A nanobody against an archaeal nuclease domain

The starting design is a nanobody modelled with all three of its CDR loops against the Phage-Barnase-EndoU-ColicinE5/D-RelE like nuclease 2 domain-containing protein of a Candidatus Bathyarchaeota archaeon. All structures and outcomes here are predictions, and no experiment supports them. Residues are numbered sequentially along each chain, without an antibody numbering scheme.

Target sequence, possibly one domain of the protein: MEGCDEFTVSDNVVKHVFKRHRDWVNMIGLRSVEDVKTFMMDVLKRPDEVYRDNFNGNIRYFLRRISDDYWLCVITVGSEARTAYLINQKKYSRYRVARWL

Starting nanobody: EVQLVESGGGLVQAGGSLRLSCAASGRDSILLLMGWFRQAPGKERTFVARIIVAGGSTYYADSVKGRFTISRDNAKNTVYLQMNSLKPEDTAIYYCAASTRITKSGYYDYWGQGTQVTVSS

Structure prediction before any mutation:
Amino acid sequence: MEGCDEFTVSDNVVKHVFKRHRDWVNMIGLRSVEDVKTFMMDVLKRPDEVYRDNFNGNIRYFLRRISDDYWLCVITVGSEARTAYLINQKKYSRYRVARWL
Amino acid sequence: EVQLVESGGGLVQAGGSLRLSCAASGRDSILLLMGWFRQAPGKERTFVARIIVAGGSTYYADSVKGRFTISRDNAKNTVYLQMNSLKPEDTAIYYCAASTRITKSGYYDYWGQGTQVTVSS
């Protein structure tokens, strides 16, 4: 049984990731919508770090280190994934100070 | 936690072949990278080969290019190292390693116990 939280990653979100954030998909070699959904779900279930947005408590940031230089950040509103993109050390440090609780 | 178990090592004459296997078991984060390292007696552990799990992209140390092939079973969390044209210099303990990140640093998250390969003259 998975944890208490149940997450969704819709086809529309995966389409958005392929359109706007394909760099991480290519970096780790994923080729299909199903593989992208599976990886995003894995990050949501087994993140390295989780932060809540300091202005909107319904927004959470699920981070997984996926390379020497990058985390993958999956963003949810409630239990629904909305996007996933890379953050580098500079952006991580900035968010840590100004954005995350 | 992921456990890695190597098999297929042994004694082989120079010019011969061996196929090593590494089975990953247990459940943790999805593995992105699997590879092989080796350590000869009295020497540091060195890189042999790695594969990016999802897409199958491979990379080899210069000393093994053209002789060794890393591959993955699509249906299993198992990687193989096909070692052809073996030389006495290939004698080492071979370690399987796996990582949840793409890295060039040699810092892999999980390591097997190793399997001995001995190549006789």

In CDR1, Ile30 rests against the target's helical Phe39 and Asp42 and makes a backbone hydrogen bond to Asp42, while Leu32 sits among the target's Ile28, Phe39 and Ile66. In CDR2, Ala54 touches the target's Gly29, and Gly55 makes a backbone hydrogen bond to the target's Arg31. CDR3 follows a target strand: Arg101 lies along Arg65, Ile66 and Ser67, Ile102 pairs its backbone with those of Ile66 and Asp68, and Thr103 and Lys104 also hydrogen-bond to Asp68. Each candidate carries a substitution in the nanobody and is compared with the parent sequence, the best design so far.

L32P, in CDR1, is far inferior by the score. Leucine contacts the target's Ile28, Phe39 and Ile66, whereas the proline candidate cannot be placed reliably on the target. Proline has less reach, lacks a backbone NH and restricts the loop's shape, any of which could unsettle this hydrophobic contact.

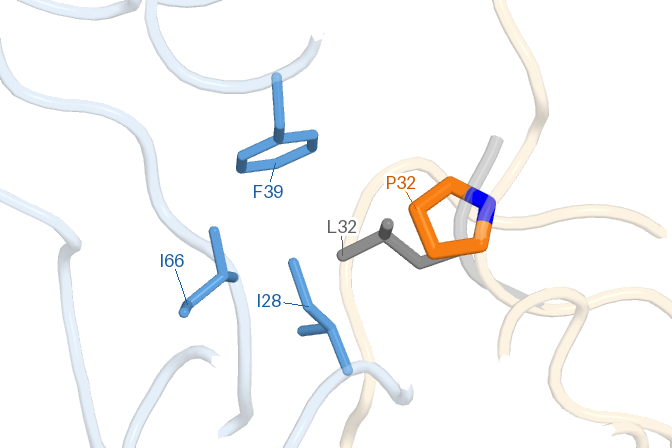
L32P overlaid on the parent's pose near target Ile28, Phe39 and Ile66, with the old side chain gray, the new one orange and target residues blue. Dashes in these pictures mark polar contacts in a single prediction; some don't hold up in repeat predictions, and the text doesn't count them.

L32S is predicted to destabilize the complex greatly, and again no dependable pose emerges. Serine leaves the backbone free but is small and polar. That suggests the target's Ile28, Phe39 and Ile66 need the nonpolar bulk that leucine supplies.

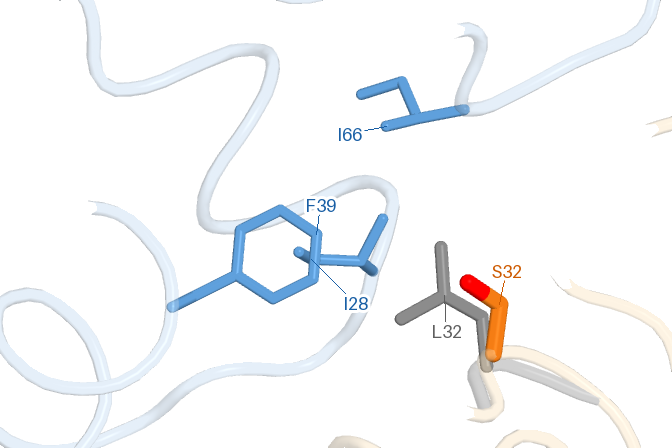
L32S overlaid on the parent's pose, with target Ile28, Phe39 and Ile66.

With R101Q, in CDR3, the nanobody is predicted to bind much more weakly. Arg101 lies close to the target's Arg65, so removing its charge might seem helpful, yet the glutamine candidate has no trustworthy placement. Arginine's long side chain also runs along the target's Arg65, Ile66 and Ser67, and that contact may outweigh the repulsion.

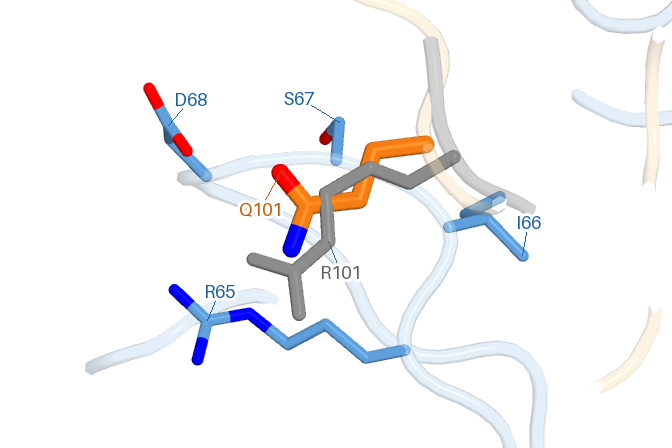
R101Q beside target Arg65, Ile66, Ser67 and Asp68.

I52Q, in CDR2, is superior by the score. Isoleucine only grazes the target's Met27 and Ile28, while glutamine hydrogen-bonds to their backbone. Exposed backbone offers polar partners even where the side chains are hydrophobic, and the amide probably satisfies groups that isoleucine cannot. I52Q enters the parent sequence.

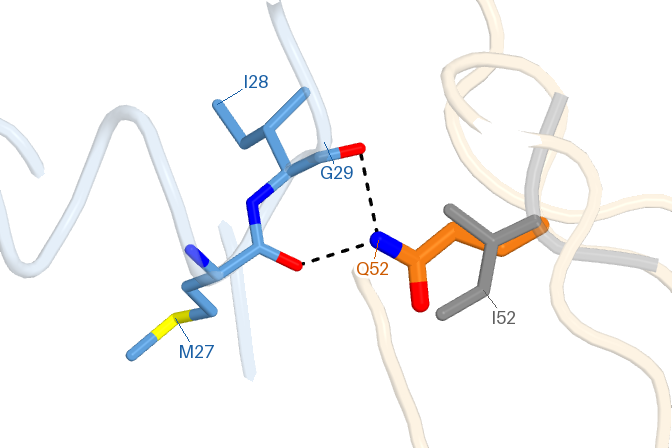
I52Q beside target Met27, Ile28 and Gly29.

I102Q, in CDR3, is predicted to weaken binding. In the current parent, Ile102 touches the target's Met27 and pairs its backbone with Ile66 and Asp68. Glutamine instead lies against the target's Arg65, Ile66 and Ser67 and hydrogen-bonds to Asp68, while the nanobody's Leu32 loses contact with target Ile28. The new contacts apparently fail to repay the loss of backbone pairing and hydrophobic packing.

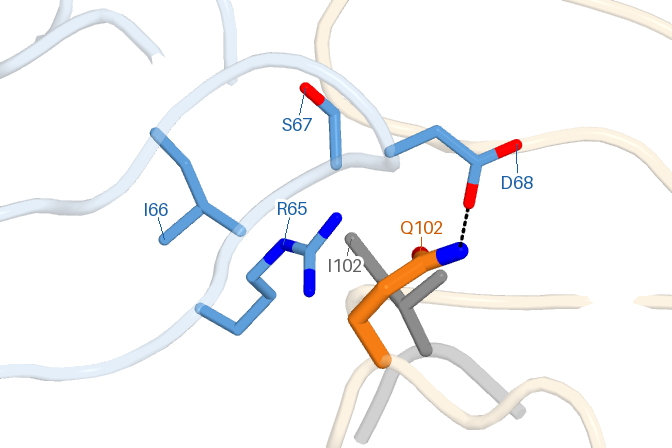
I102Q with the parent overlaid on the new pose, beside target Arg65, Ile66, Ser67 and Asp68.

R27S, in CDR1, is predicted to stabilize the complex. Arginine makes a backbone hydrogen bond to the target's Arg46, which serine hardly reaches, but the nanobody's Ser29 now hydrogen-bonds to the target's Arg64. Removing a large positive side chain near these arginines may let the loop settle more favorably. The parent becomes I52Q+R27S.

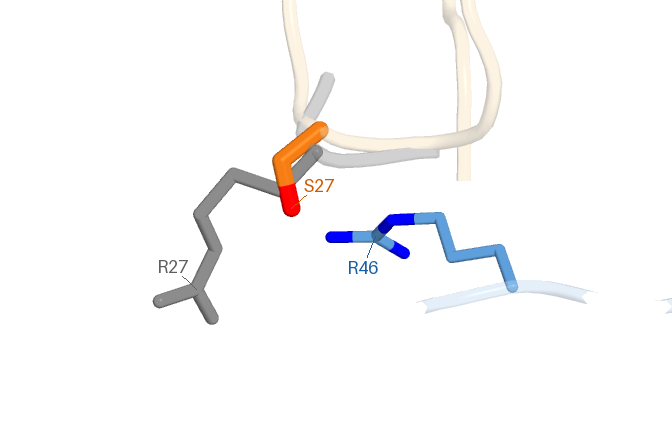
R27S beside target Arg46.

The neighboring substitution D28E is far inferior by the score. Aspartate has only marginal contact with the target's Asp42 and Arg46, glutamate keeps no consistent contact, and the nanobody adopts a different pose. The old contacts do not explain so large an effect from one added methylene group.

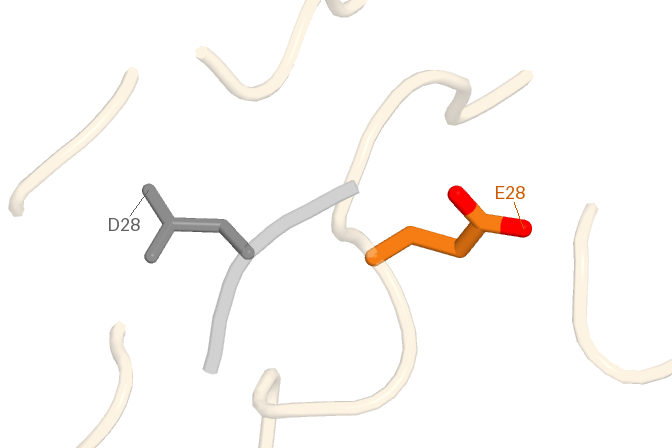
D28E with the parent overlaid on the new pose and no target residue close enough to draw.

A54F, in CDR2, is predicted to make the nanobody bind more tightly. Alanine touches only the target's Gly29, whereas phenylalanine spreads over its Ile28, Gly29 and Leu30. Glycine has no side chain to obstruct a ring, and its neighbors are hydrophobic, so the gain plausibly comes from covering more nonpolar surface. The parent is now I52Q+R27S+A54F.

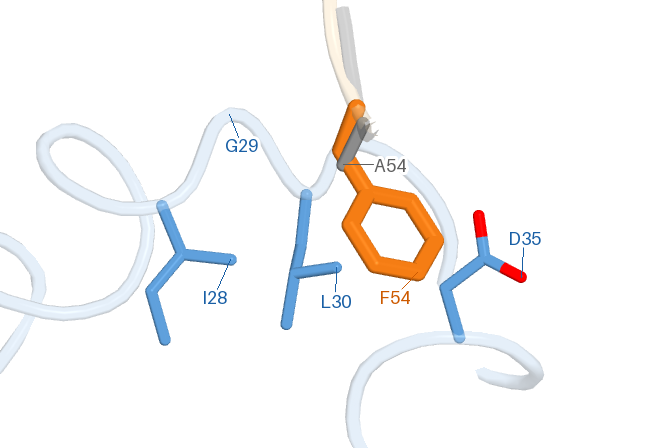
A54F beside target Ile28, Gly29, Leu30 and Asp35.

L32I is inferior by the score. Isoleucine keeps leucine's contacts with the target's Ile28 and Phe39 but misses Ile66, and the nanobody's Arg101 loses touch with target Ser67. The isomers differ in where they branch, which suggests that shape matters here as well as hydrophobicity.

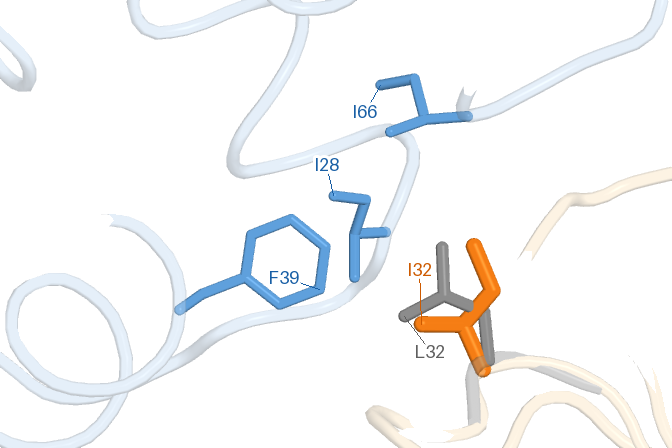
L32I beside target Ile28, Phe39 and Ile66.

For L32M, binding is predicted to be much weaker. Methionine touches the target's Ile28, Phe39 and Ile66 just as leucine does, although the nanobody's Ser29 loses its hydrogen bond to target Arg64. A longer, more flexible side chain may shift CDR1, but the contacts only partly account for a drop this large.

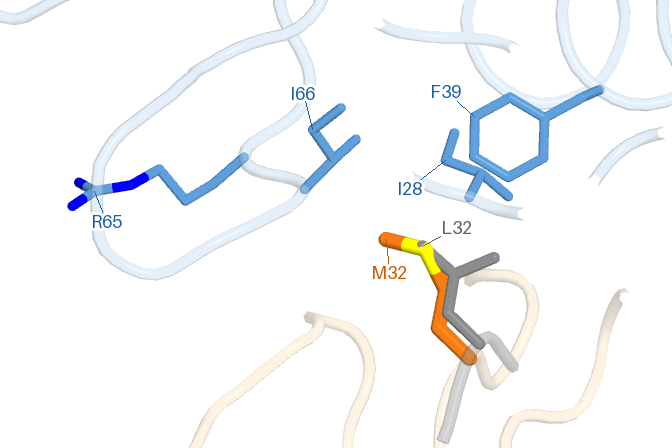
L32M beside target Ile28, Phe39, Arg65 and Ile66.

D28L is predicted to destabilize the complex severely. Aspartate merely brushes the target's Asp42 and Arg46, yet with leucine the nanobody has no reliable pose. A hydrophobic side chain may suit these charged surroundings poorly, or aspartate may help shape the loop.

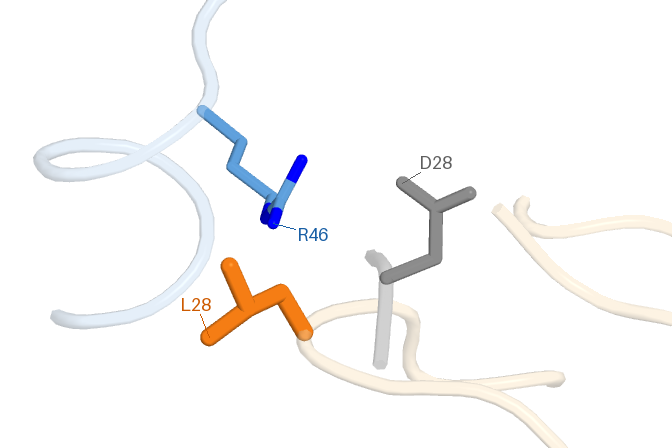
D28L overlaid on the parent's pose, with target Arg46.

I30V, also in CDR1, is predicted to bind more weakly. Valine still touches the target's Phe39 and Asp42, but the backbone hydrogen bond to Asp42 disappears, as does the bond from the nanobody's Ser29 to target Arg64. The nanobody's Asp28 gains contact and a backbone hydrogen bond with target Arg46. The smaller side chain seems to reseat the loop in a less favorable arrangement.

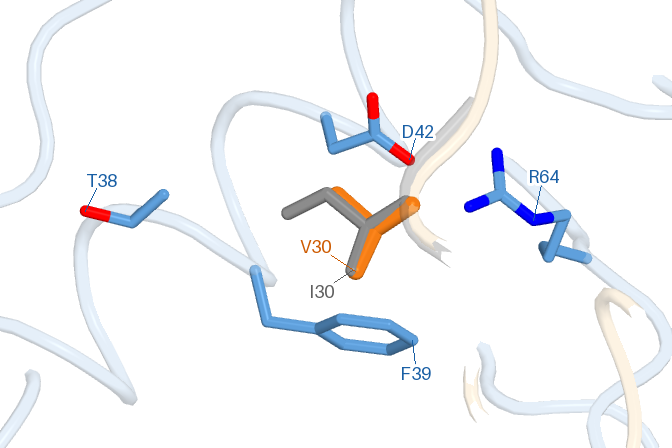
I30V beside target Thr38, Phe39, Asp42 and Arg64.

D28E, made this time in the parent containing A54F, is about level by the score. Glutamate exchanges aspartate's faint contacts for a backbone hydrogen bond to the target's Arg46, without evident benefit, so Asp28 stays. The earlier large loss does not recur. Phe54 may steady the pose enough to tolerate glutamate, though variability in the prediction could also contribute.

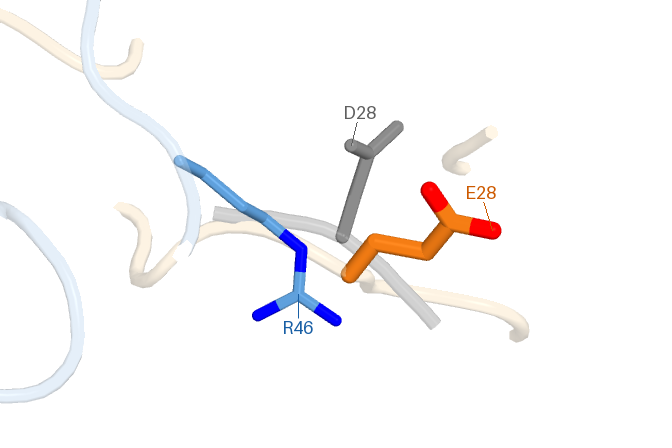
D28E beside target Arg46.

K104R, in CDR3, leaves predicted binding essentially unchanged. Both residues make a backbone hydrogen bond to the target's Asp68, and both place a positive charge near this acidic loop. They appear interchangeable, and the parent keeps lysine.

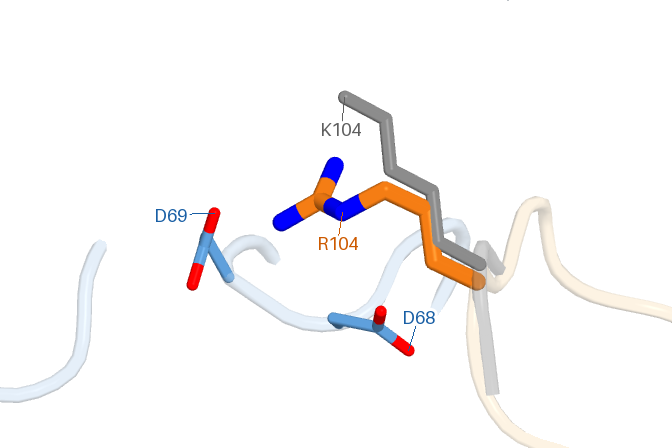
K104R beside target Asp68 and Asp69.

K104L is inferior by the score. The backbone hydrogen bond to the target's Asp68 survives, so the direct contacts do not explain the loss. Since arginine is tolerated and leucine is disfavored, a positive or at least polar side chain probably suits this acidic neighborhood.

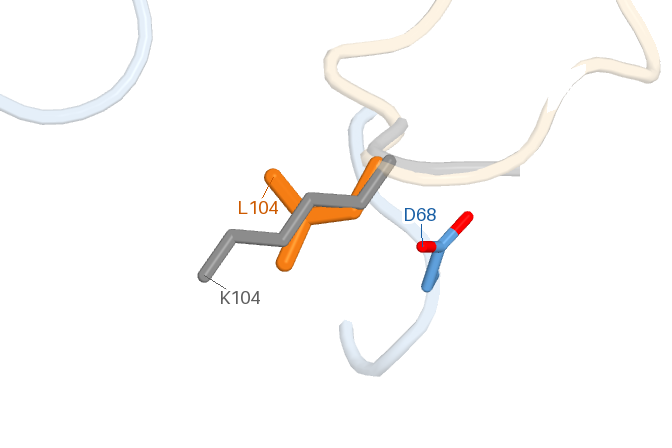
K104L beside target Asp68.

S29N, in CDR1, is predicted to destabilize the complex. Serine hydrogen-bonds to the target's Arg64, and asparagine keeps that bond, lies against Arg64 and adds a bond to target Asp48. The nanobody's Gly55 also gains a backbone pairing with target Gly29. These additions do not explain the decline, which might reflect strain or the cost of stripping water from a larger polar group.

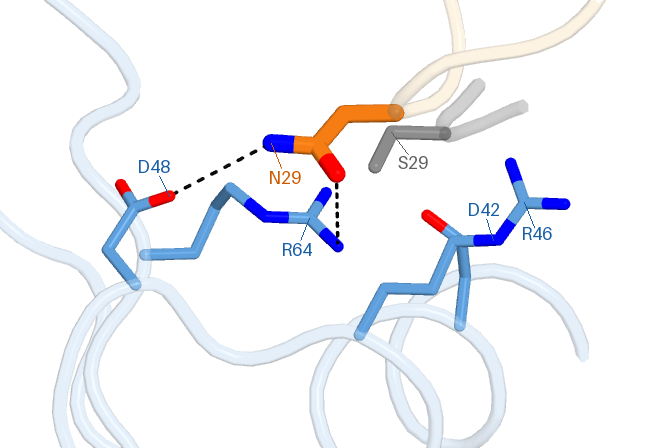
S29N beside target Asp42, Arg46, Asp48 and Arg64.

With I30L, weaker binding is predicted. Leucine retains isoleucine's contacts with the target's Phe39 and Asp42, including the backbone hydrogen bond, so no lost contact accounts for the result. Taken with valine, it suggests that this spot on the helix prefers both isoleucine's size and its branching near the backbone.

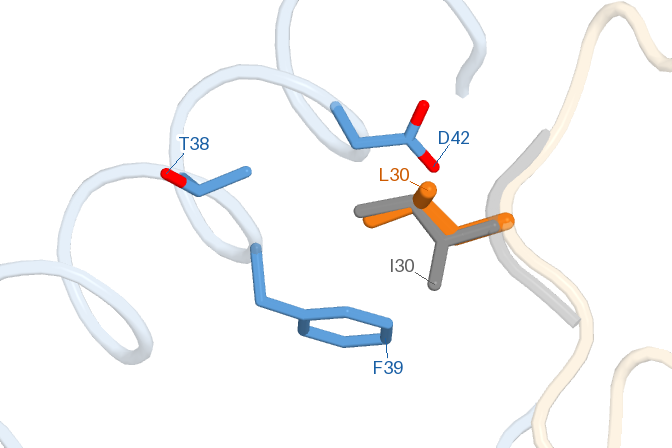
I30L beside target Thr38, Phe39 and Asp42.

D28Q makes no appreciable difference to the score. Like aspartate, glutamine only skims the target's Asp42 and Arg46. A negative charge therefore seems unnecessary in this parent, while the leucine result suggests that polarity matters. The substitution is not carried forward.

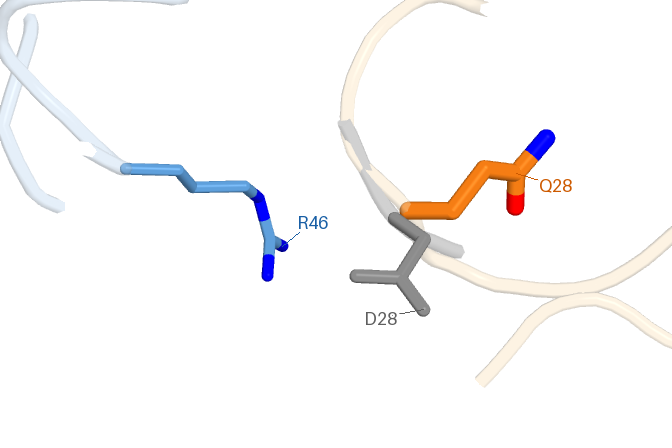
D28Q beside target Arg46.

The best design overall is R27S+I52Q+A54F. It is far superior to the starting design by the score, and its interface is predicted with confidence.

Final nanobody: EVQLVESGGGLVQAGGSLRLSCAASGSDSILLLMGWFRQAPGKERTFVARIQVFGGSTYYADSVKGRFTISRDNAKNTVYLQMNSLKPEDTAIYYCAASTRITKSGYYDYWGQGTQVTVSS

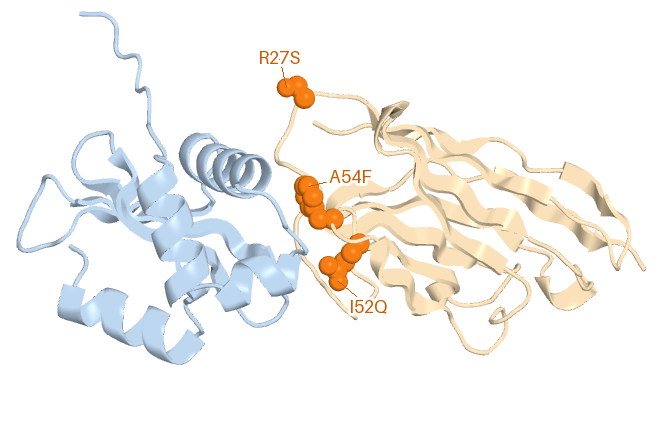
The whole final complex, with the target pale blue, the nanobody pale orange and the side chains that differ from the start as orange spheres.

The predictions favor a binder that fits the target's hydrophobic patch closely. In CDR1, that means leucine at position 32 against the target's Ile28, Phe39 and Ile66, and isoleucine at position 30 against its Phe39 and Asp42. Even similar hydrophobic replacements fare worse at both. Around them, the favored choices are serine over arginine at position 27, a polar residue at 28, and a small serine at 29 to hydrogen-bond with target Arg64.

In CDR2, the predictions favor glutamine at position 52 to engage the backbone of the target's Met27 and Ile28, and phenylalanine at 54 to cover its Ile28, Gly29 and Leu30. In CDR3, they favor Arg101 along the target strand despite the nearby like charge, Ile102 with its backbone paired to target Ile66 and Asp68, and lysine or arginine at 104. Thr103 also bonds to target Asp68, though no alternative is tested. The substitutions to avoid, on these predictions, are those that reshape the side chains at binder positions 30 and 32, put leucine at 28 or 104, or add polar contacts with glutamine at 102 or asparagine at 29.